The target was a class IV adenylate cyclase from a Spirochaetota bacterium.

Target sequence: MLEVEIKSRCSDLDGVKKTIVESGGTFISTEVEEDWYFNHPGRDFGKTDEALRIRKVNDMVFCTYKGPKLGGKTKTRFEKEVQIHDAVAMQEILQKLGFILYGTVQKKRDVYLLNEVTICCDDVKGLGTFVELEMISNNKEEAEKRLFALAEKLGLSDFITTSYLEMVKGE

Starting minibinder sequence: DDDEELIRRLRRIFLREMRRNRGSSDDRGYHSVLHFFYRLYRKYLRKVGDDGQRRVRRLYFSIIRRYRRRFRRRRR

Structure prediction before any mutation:
């Protein structure tokens, strides 16, 4: 099973949210997220297409590793994520191992579920507003087709493959 | 079957967290519990087959509906 996702810029989040609900979608949660991304001088993650992140989301903290994209048009990656209790302690551990704080991303995310598709309406500090569509599937091509069709129905047309971290860093 | 056992385990975890009242009276605590339910939902969705995914989704929606009703009553 793969996570298949697409992302679009969107200047009208309220309109998208209205369309989601009118289409039978269900609001799931609002998430206030602060992401701390780390890099290592000896293993430049920008060049290897890797990510190491501590995410503070509401009252919870997670540590996540994402490996390089596996190819093609998808954002499919190896991922491991673990809940932790102390973001500052984990940051200190990573820094003692030679990692450096490389960038931060702050956003408010409203999560919706429409059938098998998760729709995230993001307000990203300093970058603007975005919509991400995501589903879990064993058929990548079919999933992409469904996600783009739904995105069109939501009025989305400005698709990007750039991560929020890349945008923050000017990449 | 393997999906049945996974779904029974998921139900137990959802109900346990519901009983523990991990949500607070404020919006941030409420959304933290919703996020926990959502993460658990996604974790189990990856473990089950196509039919199991429909059952996991049905269970998840029943849990968040019940939790939202409880939160609304507390704010009243």
């Amino acid at each position: 099973m793969l996570e298949v996702e697409i992302k679009s810029r969107c200047s009208d989040l309220d309109g998208v949210k209205k369309t989601i609900v009118e289409s039978g979608g269900t609001f799931i949660s609002t998430e206030v997220e602060e992401d701390w991304y780390f890099n290592h001088p000896g293993r430049d993650f920008g060049k290897t297409d890797e990510a190491l992140r501590i995410r503070k989301v509401n009252d919870m903290v997670f540590c996540t590793y994402k490996g390089p994209k596996l190819g093609g048009k998808t954002k499919t990656r190896f991922e491991k994520e673990v809940q932790i209790h102390d973001a500052v302690a984990m940051q200190e551990i990573l820094q003692k191992l030679g990692f450096i704080l490389y960038g931060t991303v702050q956003k408010k995310r409203d999560v919706y579920l429409l059938n098998e598709v998760t729709i995230c309406c993001d307000d990203v500090k300093g970058l603007g507003t975005f919509v991400e569509l995501e589903m879990i599937s064993n058929n990548k091509e079919e999933a992409e087709k469904r996600l783009f069709a739904l995105a069109e129905k939501l009025g989305l047309s400005d698709f990007i493959t750039t991560s929020y971290l890349e945008m923050v860093k000017g990449e | 079957d393997d999906d049945e056992e996974l779904i029974r385990r998921l139900r137990r975890i959802f109900l346990r967290e519901m009983r523990r009242n991990r949500g607070s009276s404020d919006d941030r605590g409420y959304h933290s519990v919703l996020h926990f339910f959502y993460r658990l939902y996604r974790k189990y969705l990856r473990k089950v087959g196509d039919d199991g995914q429909r059952r996991v989704r049905r269970l998840y929606f029943s849990i968040i509906r019940r939790y939202r009703r409880r939160f609304r009553r507390r704010r009243r």

All structures and binding effects described here were computed rather than measured, so however plausible, they remain predictions.

With Leu34Ile and Leu45Glu, both in the binder's second helix, predicted affinity fell relative to the reference, meaning the best design so far and here the starting one. Leu34 had rested against target Ser29, and Leu45 against target Ile136. The mutant could not be placed reliably on the target. A charge beside hydrophobic Ile136 may have been costly, but the two mutations were not separated.

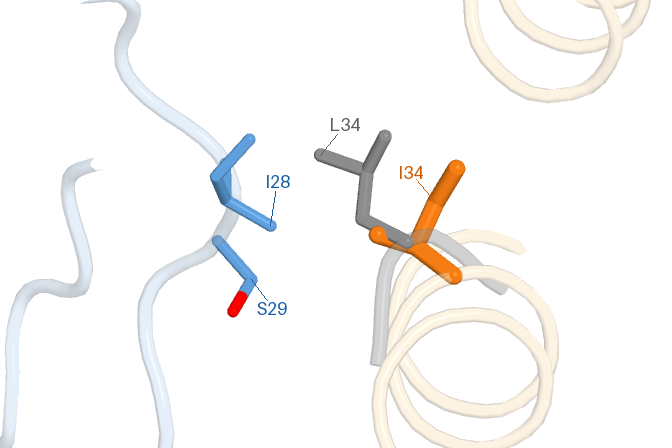
Leu34Ile near target Ile28 and Ser29, with the old side chain gray, the new one orange and target residues blue. The close-ups each come from a single predicted structure, whose polar contacts are dashed; a bond that most other predictions lack is treated as absent in the text.

Ser32Asn, in the same helix, was predicted to be harmless. The serine had hydrogen-bonded to the side chain and backbone of Asp59 in a target loop. The longer asparagine bonded to target Asn58 instead and lay against target Met60, apparently an even trade. The reference stayed as it was.

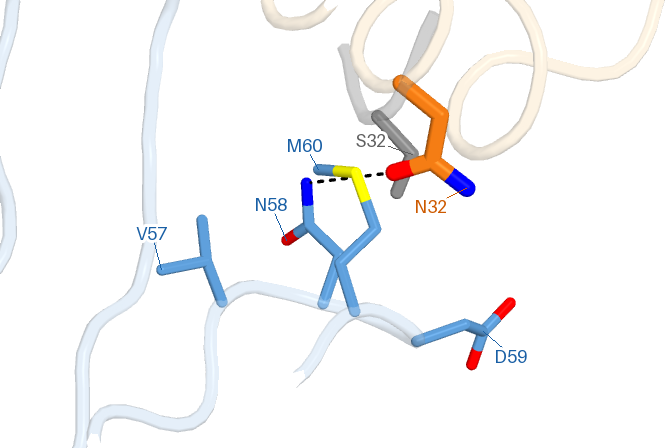
Ser32Asn with target Val57, Asn58, Asp59 and Met60.

Combining His31Asn with Ser32Asn left predicted affinity about the same, and neither was kept. His31 had covered target Phe27, Ser29 and Thr30 and hydrogen-bonded to the Thr30 backbone, whereas Asn31 only grazed Thr30 and Asn58. Asn32 touched target Asp59 and Met60 without the serine's hydrogen bonds, and binder Leu34 left target Ser29. The contacts did not explain why these losses cost so little.

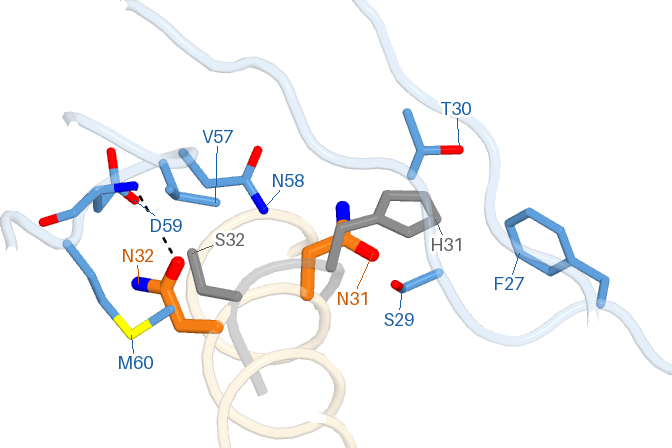
His31Asn and Ser32Asn with target Phe27, Ser29, Thr30, Asn58, Asp59 and Met60.

The mutant carrying His31Asn and Leu34Ala ranked better and became the reference. Asn31 kept the histidine's hydrogen bond to the target Thr30 backbone, while Ala34 only brushed target Ile28 and Ser29. Binder Tyr30 gained a hydrogen bond to the Ile28 backbone, and binder Arg68 lost its bonds to the backbone of target Phe27 and Ile28. Smaller side chains may have let the helix settle differently against this strand.

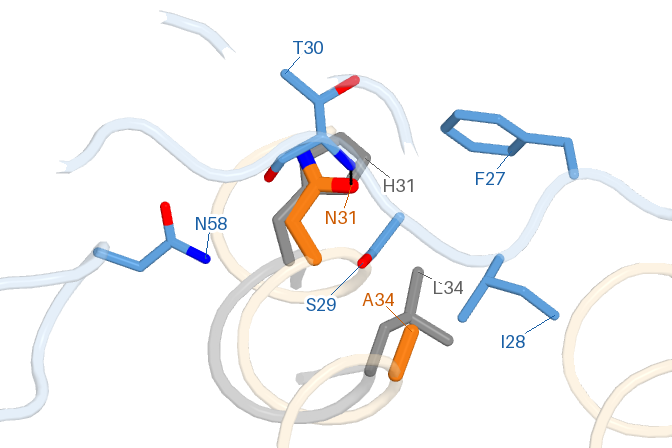
His31Asn and Leu34Ala with target Phe27, Ile28, Ser29 and Thr30.

Arg46Ala, together with Tyr60Val in the third helix, made predicted affinity fall sharply. Arg46 had lain against target Ile136, and Tyr60 against target Ile28 and Leu113. No dependable bound structure emerged. Shortening both side chains probably removed hydrophobic cover from separate parts of the site, and the pair was dropped.

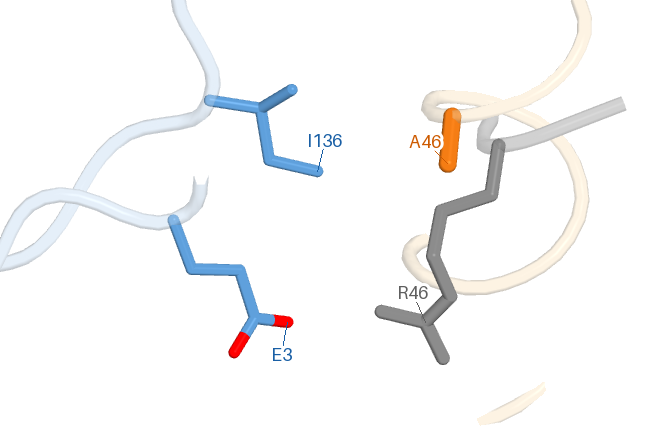
Arg46Ala with target Glu3 and Ile136.

The pair Ala34Leu and Tyr60Arg was predicted to be very harmful, and the binder's position was again uncertain. Leucine restored bulk where alanine had skimmed target Ile28 and Ser29, while arginine brought a charge to where tyrosine had covered target Ile28 and Leu113. Since the starting design had accommodated Leu34, the charge was the likelier, though unproven, cause.

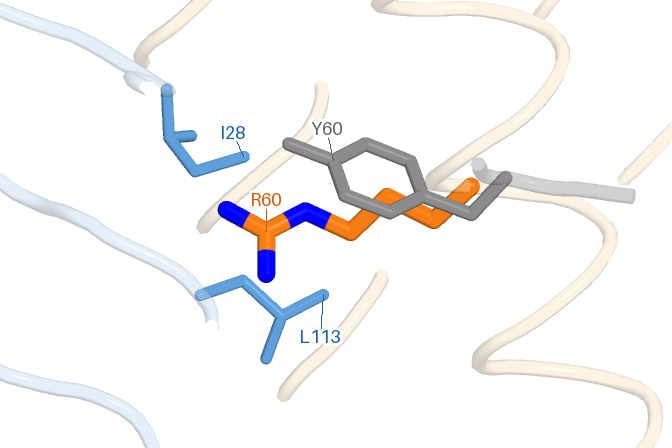
Tyr60Arg with target Ile28 and Leu113.

Asn31His and Arg42Lys, both in the second helix, ranked level with the reference and were not adopted. Histidine regained target Phe27 and Ser29 while keeping the bond to the Thr30 backbone. Lysine preserved the arginine's salt bridges to target Glu3 and Glu134 and its contact with Ile136. Either positive side chain seemed to suit this acidic patch.

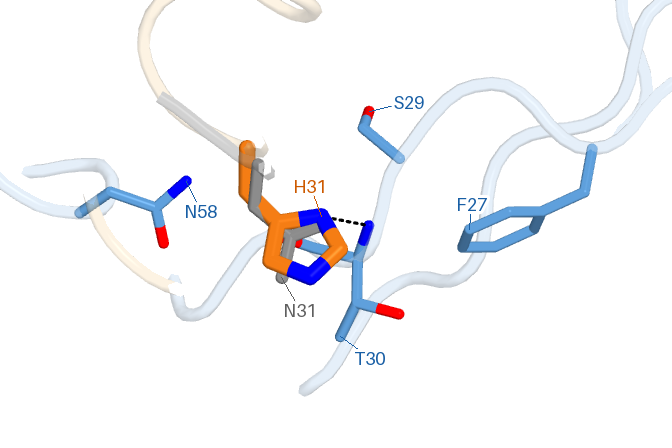
Asn31His with target Phe27, Ser29 and Thr30.

With Tyr38Phe, midway along the second helix, the modelled interaction got stronger, and this mutant became the reference. The tyrosine had contacted target Ile28 and Thr118 and hydrogen-bonded to the latter. Phenylalanine gave up that bond, kept both neighbours and also reached target Val111. This largely hydrophobic spot seemed to prefer a plain ring to one with a hydroxyl.

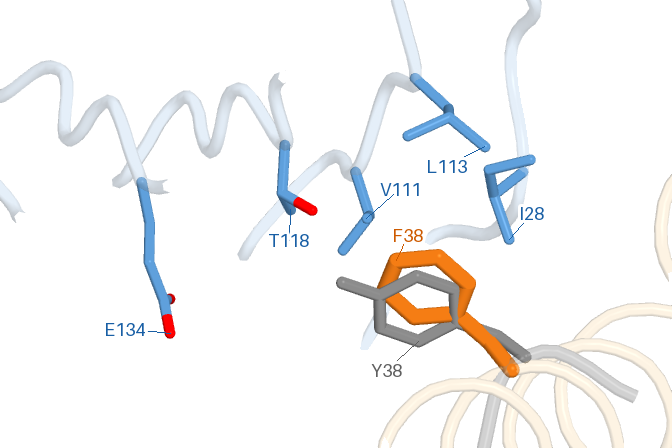
Tyr38Phe with target Ile28, Val111, Leu113 and Thr118.

When Phe38Trp was paired with Arg46Ala, predicted affinity decreased steeply. Tryptophan still met target Ile28 and Thr118 but missed Val111. Alanine lost the arginine's salt bridges to target Glu3 and Glu79 and its contact with Ile136. Binder Arg42 also lost a hydrogen bond to target Thr118, although binder Arg68 came to rest on target Phe27. Both mutants containing Arg46Ala had fared very poorly, but neither tested it alone.

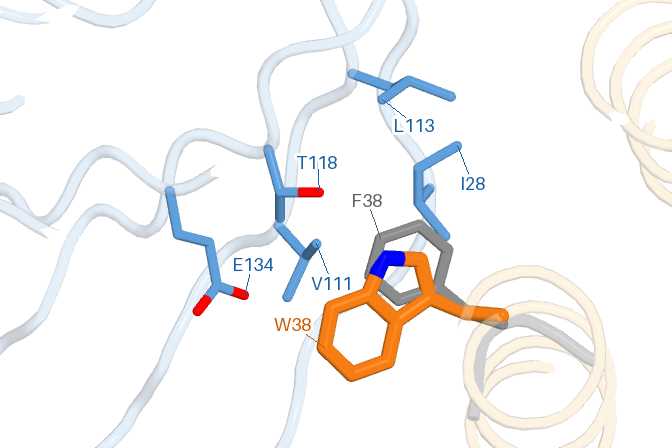
Phe38Trp with target Ile28, Val111, Leu113 and Thr118.

Arg39Pro in the second helix and Arg68Lys in the third ranked worse. Proline touched target Met60 and Phe62 but lost the arginine's salt bridge to target Glu81, and Lys68 lost the bond to the target Phe27 backbone. Binder Ala34 and His35 gained contacts, while binder Arg28, Tyr30 and Asn31 lost polar links. Proline disrupts helical hydrogen bonding, so a distorted helix could explain these scattered changes.

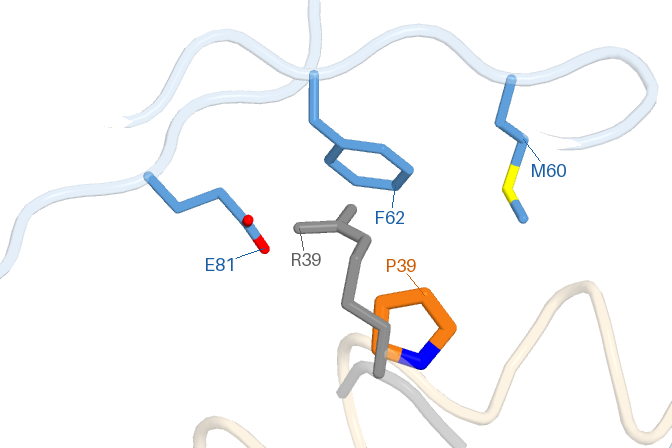
Arg39Pro with target Met60, Phe62 and Glu81.

The modelled interaction got weaker with Tyr30Phe in the second helix and Arg57Gln in the third. Lacking a hydroxyl, Phe30 could not hydrogen-bond to the target Ile28 backbone. Gln57 exchanged the arginine's contact with target Glu116 for a bond to the target Asn115 backbone. Binder Phe38 reached target Leu113 and binder Phe61 reached target Thr26, but binder Arg42 lost its bond to target Thr118. The reference was unchanged.

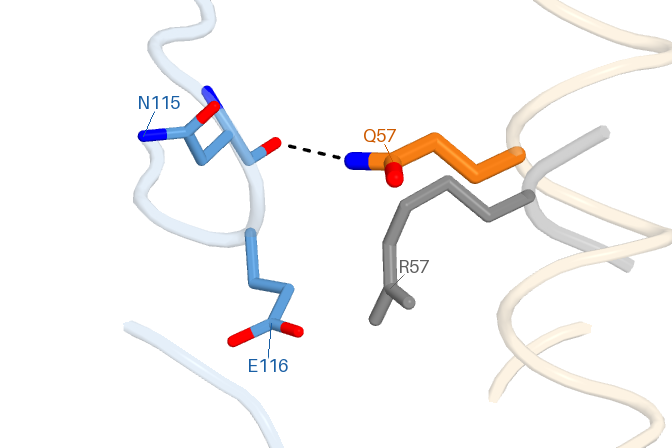
Arg57Gln with target Asn115 and Glu116.

Ser32Asn and His35Tyr, a helical turn apart, raised predicted affinity, and both were carried forward. Ser32 had by now only a loose hold on the target loop, whereas Asn32 hydrogen-bonded to the side chain and backbone of Asp59 and touched Met60. Tyr35 lost the histidine's bond to target Glu31 but still lay over target Glu31, Val57, Met60 and Phe62. The larger ring may have suited this mostly hydrophobic patch. Ser32Asn had been neutral earlier, but in a different background, so the credit could not be divided.

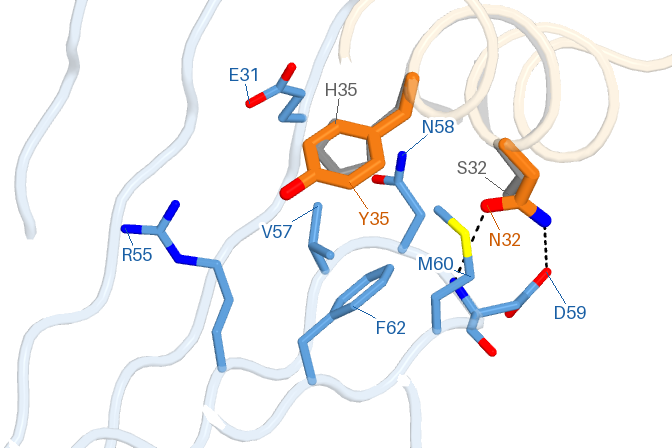
Ser32Asn and His35Tyr with target Glu31, Val57, Asp59, Met60 and Phe62.

Tyr30Phe on its own was predicted to be harmful and was discarded. The hydrogen bond to the target Ile28 backbone disappeared, leaving the ring in only faint contact. With no other mutation present, the cost pointed to the hydroxyl. The same substitution had helped at binder position 38, so a hydroxyl's value appeared to depend on its surroundings.

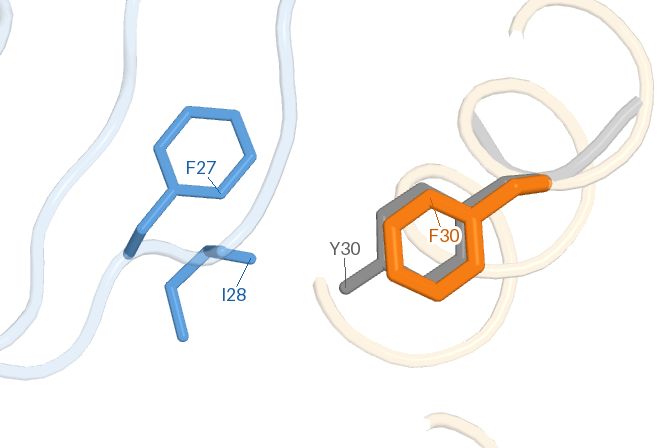
Tyr30Phe with target Phe27 and Ile28.

Arg39Trp with Tyr60Ile made no real difference to predicted affinity, and the reference stood. Tryptophan kept the contact with target Phe62 and replaced the salt bridge to target Glu81 with a hydrogen bond and packing. Isoleucine left target Ile28 and scarcely reached target Leu113, which binder Phe38 picked up as binder Tyr41 let go. Either both mutations were tolerated or a gain offset a loss.

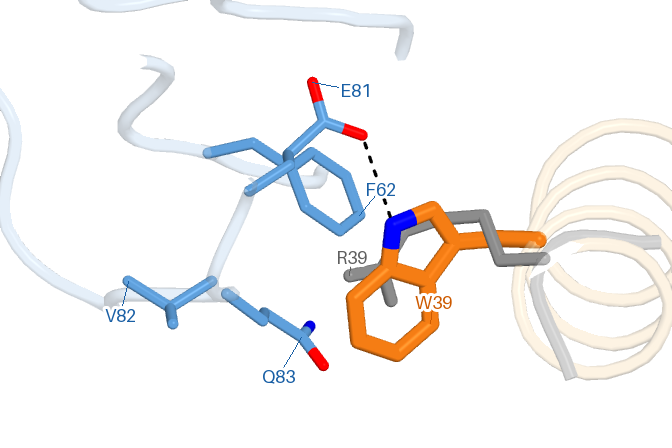
Arg39Trp with target Phe62 and Glu81.

Predicted affinity decreased with Asn31Ser and Gln53Lys, the latter in the third helix. Serine kept the bond to the target Thr30 backbone but lost the asparagine's packing against that residue. Lysine touched target Met1 just as glutamine had. Such small differences did not clearly account for the result.

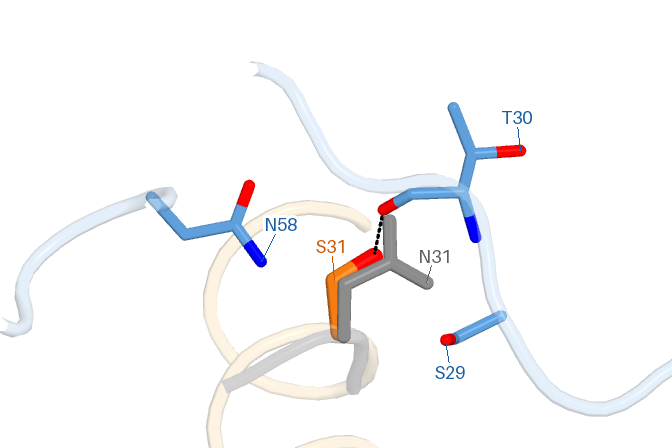
Asn31Ser with target Ser29, Thr30 and Asn58.

Asn31Trp plus Arg42Ile ranked far worse. Tryptophan lay against target Phe27 and Ser29 without the bond to the Thr30 backbone. Isoleucine gave up the salt bridges to target Glu3 and Glu134 for a glancing contact with Thr118. Binder Tyr30 also lost its backbone partner, and binder Arg39 and Arg57 slipped off target Phe62 and Glu116, respectively.

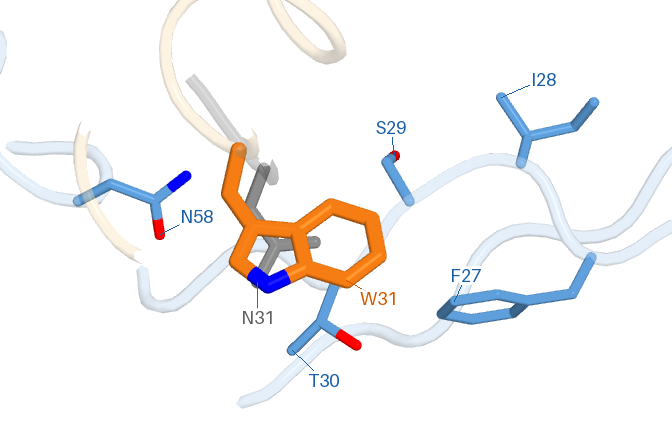
Asn31Trp with target Phe27, Ile28, Ser29 and Thr30.

With Asn31Phe and Arg42Ile, the modelled interaction became much weaker. Phenylalanine covered target Phe27, Ser29 and Thr30, as histidine once had, but could not hydrogen-bond. Ile42 hardly reached target Thr118 and Ile136, and binder Tyr30 again lost its bond. Leaving the target's glutamates without their positive partner was a plausible shared cause, though both Arg42Ile mutants had also lost the polar side chain at position 31.

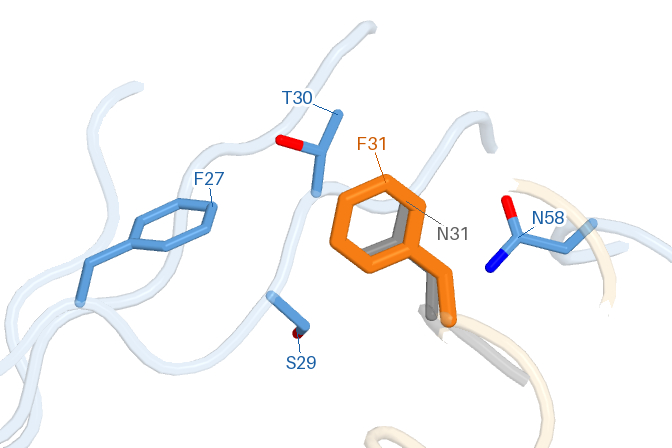
Asn31Phe with target Phe27, Ser29 and Thr30.

Phe61Leu, in the third helix, was predicted to be helpful and was kept. In the reference, phenylalanine had contacted only target Leu113, while leucine also met target Thr26. Binder Arg57 gained contacts with target Leu113 and Asn115, and binder Arg65 hydrogen-bonded to target Thr26. The smaller hydrophobic side chain probably let this helix sit closer.

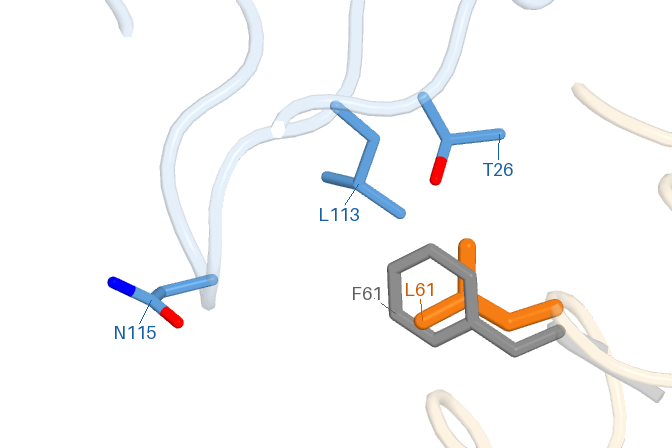
Phe61Leu with target Thr26, Leu113 and Asn115.

That mutant was the best overall. It carried His31Asn, Ser32Asn, Leu34Ala, His35Tyr, Tyr38Phe and Phe61Leu, ranked far better than the starting design and had a confidently predicted interface.

Final sequence: DDDEELIRRLRRIFLREMRRNRGSSDDRGYNNVAYFFFRLYRKYLRKVGDDGQRRVRRLYLSIIRRYRRRFRRRRR

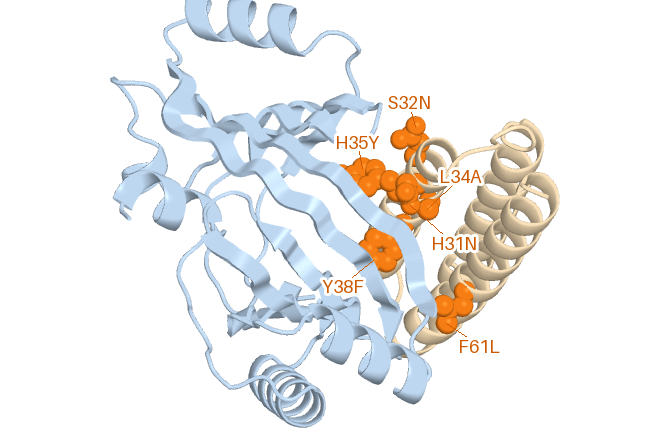
The final complex, with the target pale blue, the binder pale orange and the side chains that differ from the start as orange spheres.

The predictions favored hydrophobic side chains of the right size over the target's strands: phenylalanine at binder position 38 against Ile28, Val111 and Thr118, and leucine at position 61 against Thr26 and Leu113. The best design also placed binder Tyr35 over target Val57, Met60 and Phe62, binder Tyr41 and Tyr60 on target Leu113, and binder Leu45 on target Ile136, with a small alanine at position 34.

Beside that core, they favored hydrogen-bond donors: binder Tyr30 for the target Ile28 backbone, asparagine or histidine at position 31 for the target Thr30 backbone, and asparagine at 32 for target Asp59. The acidic patch at target Glu3 and Glu134 appeared to want arginine or lysine at position 42, supported by binder Arg46. Target Glu81 accepted arginine or tryptophan at position 39.

The clearest thing to avoid, in the predictions, was removing the Tyr30 hydroxyl. Other warnings came only from paired mutations and were less certain: losing the positive charge at 42 or 46, a nonpolar ring or serine at 31, tryptophan at 38, proline at 39, glutamate at 45, and valine or arginine at 60.